A methionine on a helix of the target, an SCP2 domain-containing protein from an Acidimicrobiaceae bacterium, sits amid leucine, valine and tyrosine side chains, facing a nanobody binder. All structures and binding effects described here are computed predictions, not laboratory measurements.

The target sequence is MVDFWSEEWFAAVNSSADVLPSIDGLSFSFDVEVSESANGKVRAHGQVTDGRLSAFTAGKFVPEVKGEKADVSFVGKAKRLMPIITGEQPALVAYMLGELKVEGEYQLVVDELVNRGDAVAFETFRADVASATSV

The starting nanobody is QVQLQESGGGLVQAGGSLRLSCAASGRTDSIFARGWFRQAPGTEREFVAAIIVRNDSTYYADSVKGRFTISIDKAKNTVYLQMNSLKPEDTAVYYCAAIAPDGPDSLFAYWGQGTQVTVSS

A model of the two together, with the target as the first chain:
Amino acid sequence: MVDFWSEEWFAAVNSSADVLPSIDGLSFSFDVEVSESANGKVRAHGQVTDGRLSAFTAGKFVPEVKGEKADVSFVGKAKRLMPIITGEQPALVAYMLGELKVEGEYQLVVDELVNRGDAVAFETFRADVASATSV
Amino acid sequence: QVQLQESGGGLVQAGGSLRLSCAASGRTDSIFARGWFRQAPGTEREFVAAIIVRNDSTYYADSVKGRFTISIDKAKNTVYLQMNSLKPEDTAVYYCAAIAPDGPDSLFAYWGQGTQVTVSS
Repeated sequence: MVDFWSEEWFAAVNSSADVLPSIDGLSFSFDVEVSESANGKVRAHGQVTDGRLSAFTAGKFVPEVKGEKADVSFVGKAKRLMPIITGEQPALVAYMLGELKVEGEYQLVVDELVNRGDAVAFETFRADVASATSV
Repeated sequence: QVQLQESGGGLVQAGGSLRLSCAASGRTDSIFARGWFRQAPGTEREFVAAIIVRNDSTYYADSVKGRFTISIDKAKNTVYLQMNSLKPEDTAVYYCAAIAPDGPDSLFAYWGQGTQVTVSS
């Protein structure tokens, strides 16, 4: 197990994403903002390419074009997001409770990724991340 | 904006059934998901059931699986919770919820005012 938000943790998340299926044409950038962590506000960013996570790493999103934002932003407090990772709370329930916010082109997640994704593969991915995560 | 109104709550004996309804009005064409939550005195609001509007996928809390059924009538913008085999521990205020856009770049959860369900032993 590795510490949440460590370099080793990001590597484990990227590695775990190998189970995700290909979804033709579903590609977007994203960032994550986690507030009230042990280190205050922390940020990460990554890419979904044809439905598969890649390049997920710590730090602020860096656009190719000045002023451009990530396509999708996920926002939440550390203590509210950790239950999603451990599987105590489904991501959909966290959306409904306002504990996970999805901003930007949120339809890429809620309409495309959810509808075209493989729920078993997502749960396997989540479980692999949970097994690697120490809080 | 989205407005939600619950109905169908009441008093029922253990083992009995109730059907809750939640009508949505306002900007309903973009609602992504509908759901039900409940809150008993002295507890946190608890997830009960949810449905994805586009594909009818359903999700249930473990405590209600096999007893409760969520469904949606898209033409009436109304979601239902059929509650069977009710137990005293199902006693709570039941709130319906919807997830929809609130502004150009964010999703928001909208809540109804709640309806009381009381299950007597």

Numbering runs sequentially along each chain, without an antibody scheme, and that methionine is target Met96. Substitutions always belong to the binder and are made on the template, the best design so far.

The first trial is p.Ile52Leu/p.Ala97Ile/p.Leu107Val. In CDR2, Ile52 rests on target Leu92; in CDR3, Ala97 grazes target Met96 and Leu107 lies against target Tyr106 and Val110. What happens to target engagement? It probably becomes much weaker, and no reliable pose emerges. All three positions stay hydrophobic, so shape may matter as much as greasiness.

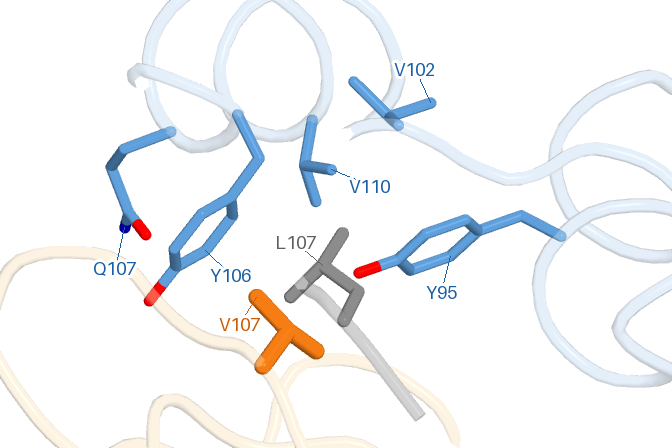
Substitution p.Leu107Val near target Tyr95, Tyr106 and Val110, with the old side chain gray, the new one orange and target residues blue. These views use one predicted model apiece and draw its polar contacts as dashes; some don't hold up in repeat predictions, and the text doesn't count them.

Ala33 in CDR1 brushes target Leu92, while Arg54 in CDR2 just reaches target Asp111 and Asn115. Does p.Ala33Glu/p.Arg54Lys weaken the interaction? Yes, it is predicted to. The variant's placement is uncertain, but a carboxylate beside a hydrophobic patch could be costly to strip of water.

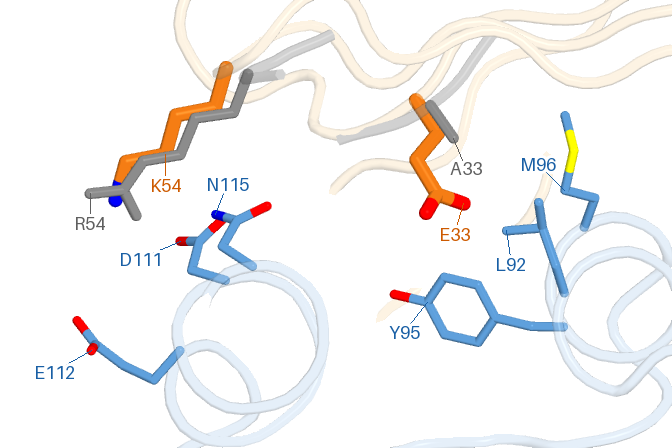
Substitutions p.Ala33Glu/p.Arg54Lys with target Leu92, Asp111 and Asn115.

In CDR3, Pro101 leans on target Tyr106, and Asp105 shares a backbone-to-backbone hydrogen bond with target Gly104. Which way does p.Pro101Tyr/p.Asp105His shift affinity? Downward; it likely drops. No dependable pose shows why, though proline restricts the backbone and its removal may loosen the loop.

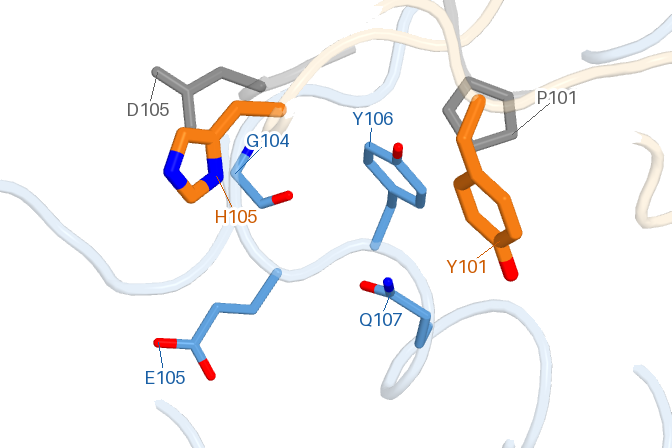
Substitutions p.Pro101Tyr/p.Asp105His with target Gly104 and Tyr106.

Next, p.Pro101Phe/p.Asp102Gly replaces the same proline on target Tyr106, along with a neighbor lacking any lasting contact. Would you say the grip weakens or strengthens? The modelled grip weakens, and the geometry is unresolved. Losing proline while adding glycine could leave CDR3 too flexible.

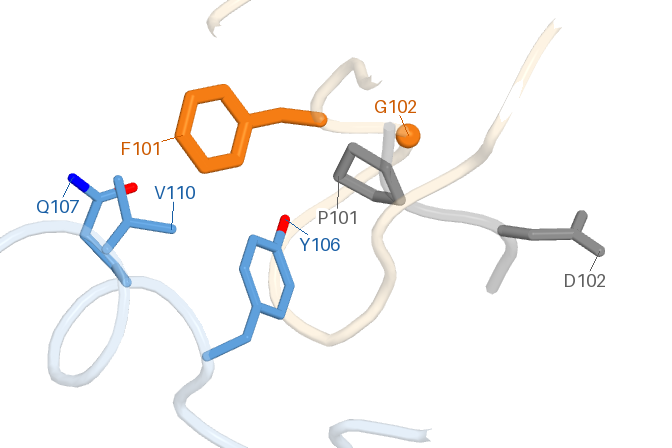
Substitutions p.Pro101Phe/p.Asp102Gly with target Tyr106, Gln107 and Val110.

Asn55 in CDR2 hydrogen-bonds to target Asn115, and binder Pro101 still meets target Tyr106. Should p.Asn55Leu/p.Pro101Ile bind worse than the template? Yes, worse binding is expected. The new contacts cannot be read with confidence, but leucine's side chain cannot hydrogen-bond, and the missing proline is again a suspect.

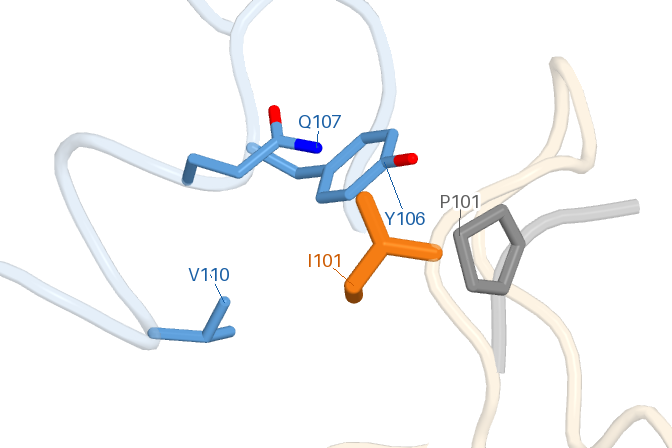
Substitution p.Pro101Ile, overlaid on the template's pose, with target Tyr106, Gln107 and Val110.

Consider p.Phe32Val/p.Arg34Leu/p.Ala109Tyr. In CDR1, Phe32 presses on target Val110 and Arg34 skims target Met96, against which Ala109 of CDR3 also sits. Which binds more tightly, variant or template? The template, by prediction. The variant finds no convincing pose; shrinking the phenylalanine might leave a gap, or the tyrosine might crowd the methionine.

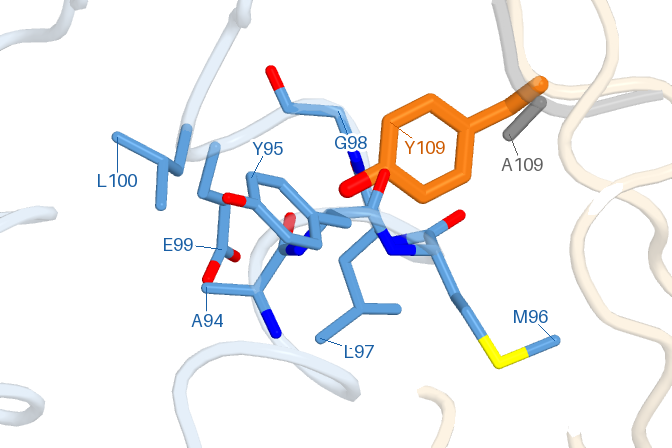
Substitution p.Ala109Tyr, overlaid on the template's pose, with target Tyr95, Met96 and Leu97.

Gly35 in CDR1 lightly touches target Met96, as Ser106 in CDR3 does target Tyr106. What does p.Gly35Arg/p.Ser106Trp mean for engagement? Probably a large loss. Without a trustworthy structure the cause is open, but two bulky side chains may not fit where small residues stood.

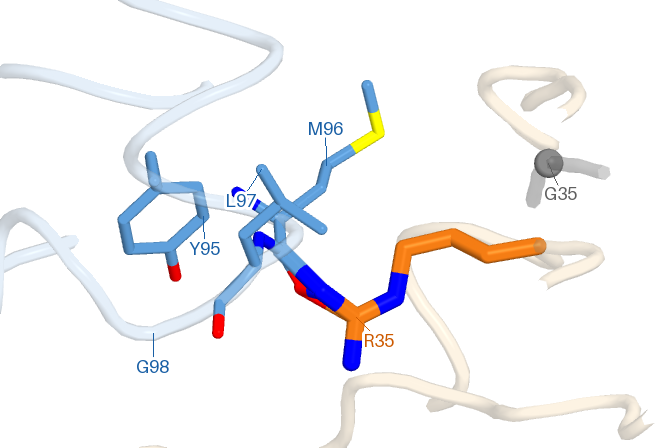
Substitution p.Gly35Arg with target Tyr95, Met96 and Leu97.

Binder Ala33 and Ile52 both meet target Leu92, the alanine only faintly. Does p.Ala33Gly/p.Ile52Phe weaken the interaction? No, the computed interaction is essentially unaffected. Gly33 now grazes target Met96, and Phe52 settles on target Val114, perhaps trading one hydrophobic contact for a comparable one. The starting design remains the template.

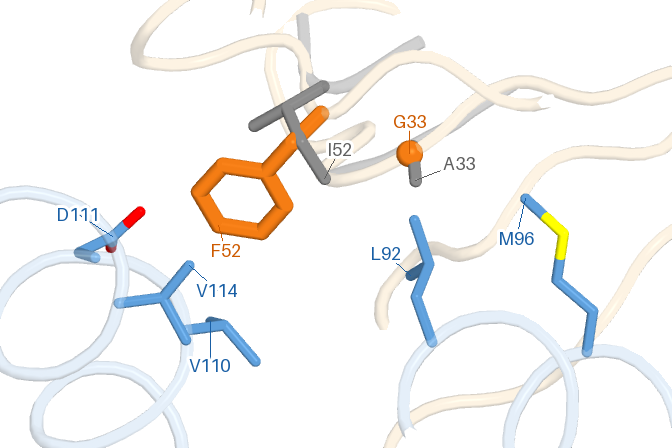
Substitutions p.Ala33Gly/p.Ile52Phe with target Leu92, Met96 and Val114.

Within CDR1, p.Phe32Leu/p.Ala33Gly/p.Gly35Pro alters the ring on target Val110 and the slight contacts with target Leu92 and Met96. In which direction does affinity move? It likely falls steeply, with no clear binding mode. Gly33 is tolerated in the previous trial, so suspicion falls on the lost ring or on proline's restriction of a formerly flexible position.

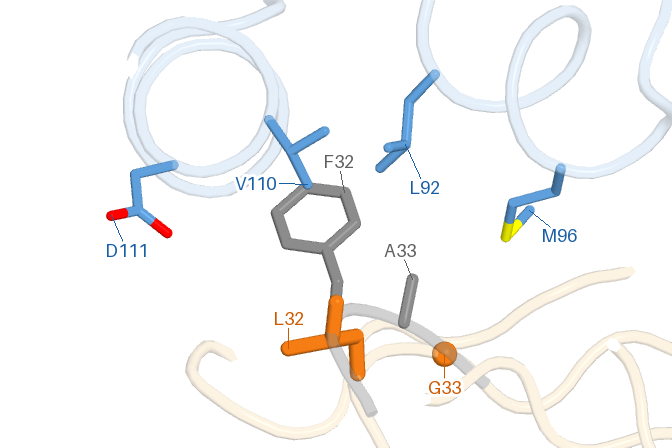
Substitutions p.Phe32Leu/p.Ala33Gly with target Leu92, Met96 and Val110.

In CDR3, Ile99 nestles against target Tyr95 and Met96, and Ala109 against the same methionine. Would p.Ile99Val/p.Ala109Asn weaken or strengthen the grip? It strengthens the predicted grip, and this variant becomes the template.

Val99 keeps both partners, while Asn109 stays against target Met96 and adds a hydrogen bond to its backbone. Elsewhere, binder Phe32 and Ala33 take over from Ile52 on target Leu92, and binder Arg54 settles on target Asn115. The new bond plausibly helps, since a compact amide can satisfy a polar backbone beside greasy side chains, but neither substitution is tested alone.

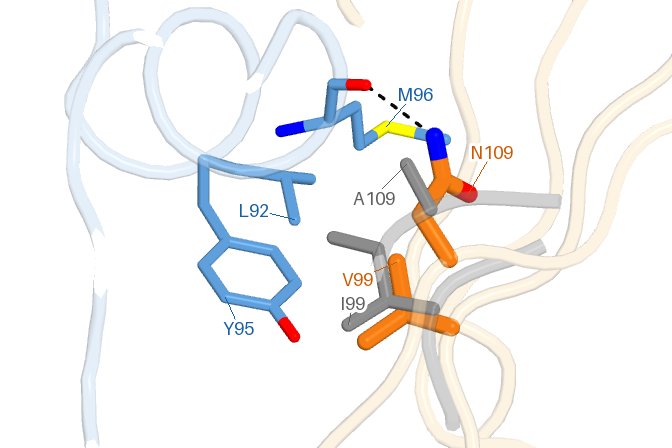
Substitutions p.Ile99Val/p.Ala109Asn with target Leu92, Tyr95 and Met96.

Now take p.Ser57Tyr/p.Gly103Ser/p.Pro104Ser. Ser57 in CDR2 has no stable partner; in CDR3, Gly103 makes a backbone hydrogen bond to target Tyr106, and Pro104 brushes target Gly104, Tyr106 and Gln107. Should this variant bind worse than the template? No, it is expected to bind better, and all three substitutions carry forward.

Tyr57 reaches target Ala119. Neither new serine holds a steady contact, and binder Asp105 loses its bond to target Gly104. The tyrosine may widen the interface enough to outweigh those losses, although the serines could contribute through loop shape.

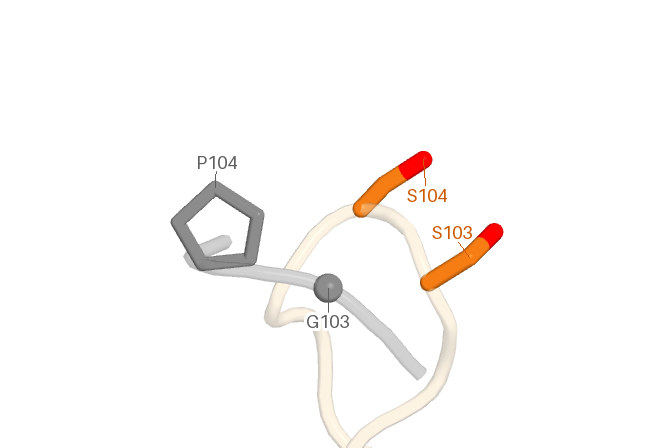
Substitutions p.Gly103Ser/p.Pro104Ser, with the earlier binder overlaid on the variant's pose and no target residue near enough to draw.

Binder Arg54 now rests on target Val114, and Pro101 only grazes target Tyr106. Binder Leu107 lies against target Tyr95 and Tyr106, with a backbone hydrogen bond to the former. Which binds more tightly, p.Arg54Ser/p.Pro101Leu/p.Leu107Tyr or the template? The template is predicted to.

Ser54 hydrogen-bonds to target Asn115, and Leu101 skims target Tyr106. Tyr107 keeps the backbone bond but now lies on target Tyr106 and Val110, while binder Phe108 loses its backbone bond to target Tyr95. A poorer fit around that tyrosine may be responsible, as may the missing proline.

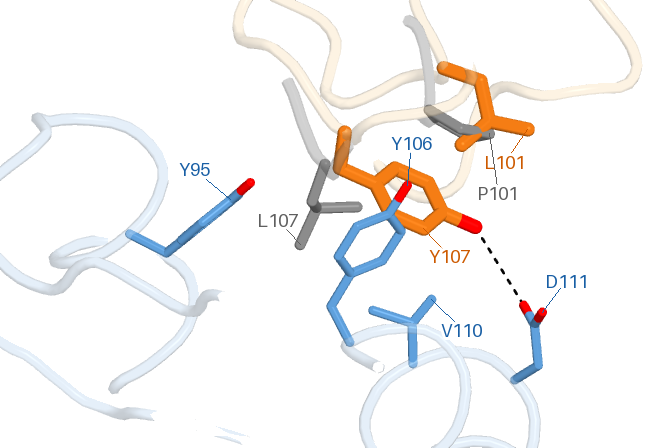
Substitutions p.Pro101Leu/p.Leu107Tyr with target Tyr95, Tyr106 and Val110.

Binder Arg34 makes only glancing contact with target Met96, as does Ser106 with target Tyr106. How does engagement respond to p.Arg34Phe/p.Ser106Pro? It probably grows stronger, and the pair joins the template.

Phe34 still scarcely meets target Met96, and Pro106 has no lasting partner, so their own contacts do not explain the gain. Elsewhere, binder Phe32 gains target Tyr95 and Val114, and framework Phe37 gains target Val93. Binder Leu107 and Phe108 lose backbone bonds to target Tyr95, and Leu107 leaves target Tyr106. The benefit may be indirect, through reseating of the aromatic rings.

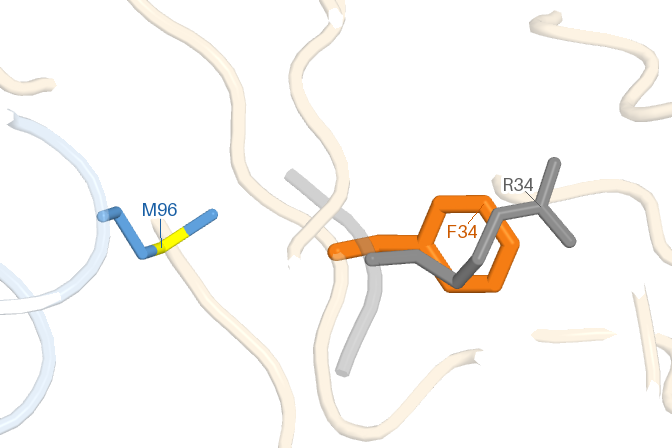
Substitution p.Arg34Phe with target Met96.

Ile31 in CDR1 has no steady contact, whereas binder Pro101 again sits against target Tyr106. Where does p.Ile31Thr/p.Pro101Leu send affinity? Downward; it likely drops sharply.

Thr31 remains unengaged, and Leu101 moves to target Val110 and Asp111. Binder Glu44 gains a salt bridge with target Arg80, and Asn109 a hydrogen bond to the backbone of target Tyr95. However, binder Phe32 leaves target Tyr95, Trp111 leaves target Leu97, and Ser103 loses a backbone bond that the template makes to target Tyr106. Replacing the proline may disturb the whole interface more than new polar contacts can repay.

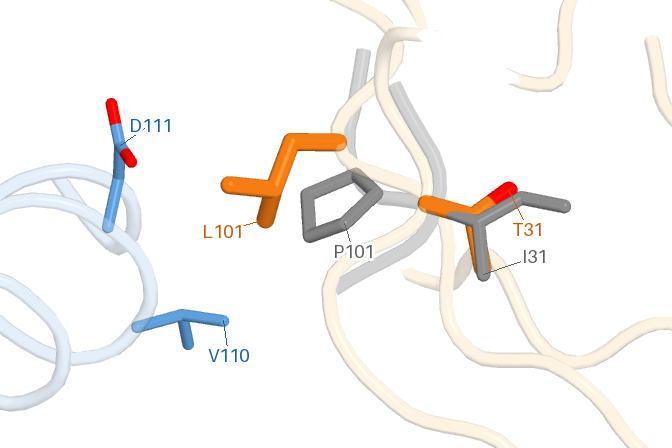
Substitutions p.Ile31Thr/p.Pro101Leu with target Val110 and Asp111, the earlier binder overlaid on the variant's pose.

Binder Ile52, Pro101 and Phe108 rest on target Leu92, Tyr106 and Tyr95, respectively. Do you expect p.Ile52Met/p.Pro101Glu/p.Phe108Leu to weaken or strengthen the grip? It greatly weakens the modelled grip.

Met52 hardly reaches target Leu92, Glu101 only brushes target Gln107, and Leu108 has no stable partner. Binder Tyr59 loses both its packing and its hydrogen bond with target Glu123, and Ser103 its bond to target Tyr106. Eroding several hydrophobic contacts together is a plausible cause.

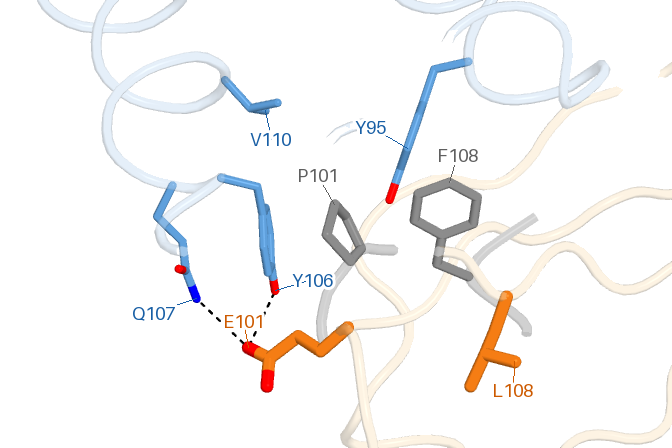
Substitutions p.Pro101Glu/p.Phe108Leu with target Tyr95, Tyr106 and Gln107.

The best design therefore carries p.Arg34Phe/p.Ser57Tyr/p.Ile99Val/p.Gly103Ser/p.Pro104Ser/p.Ser106Pro/p.Ala109Asn. It is predicted to bind far better than the start, with a confidently modelled interface.

Its sequence is QVQLQESGGGLVQAGGSLRLSCAASGRTDSIFAFGWFRQAPGTEREFVAAIIVRNDYTYYADSVKGRFTISIDKAKNTVYLQMNSLKPEDTAVYYCAAVAPDSSDPLFNYWGQGTQVTVSS

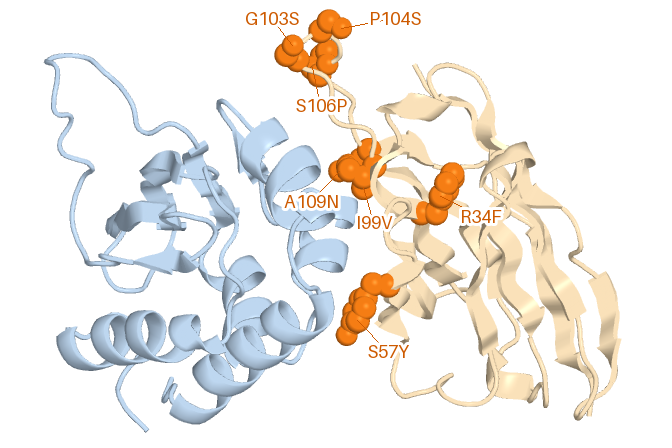
The whole final complex, with the target pale blue, the binder pale orange and side chains that differ from the start as orange spheres.

For this target, the predictions favor a hydrophobic face supported by a few hydrogen bonds. Aromatic binder Phe32 spans target Leu92, Tyr95, Val110 and Val114, while framework Phe37, Phe47 and Trp111 together cover target Val93, Met96 and Leu97. Small Ala33 and aliphatic Ile52 of the binder meet target Leu92, Val99 meets target Tyr95 and Met96, and Phe108 adds a ring on target Tyr95. A compact amide at binder position 109 suits the backbone of target Met96, and tyrosines at binder positions 57 and 59 extend the interface toward target Ala119 and Glu123.

The predictions also favor keeping binder Pro101 on target Tyr106, which takes backbone hydrogen bonds from binder Asp102 and Ser103; every variant lacking that proline fares worse. They discourage shrinking binder Phe32, replacing Gly35 or Leu107, and putting a charge at position 33. Because the substitutions always come in groups, each of these preferences remains an inference.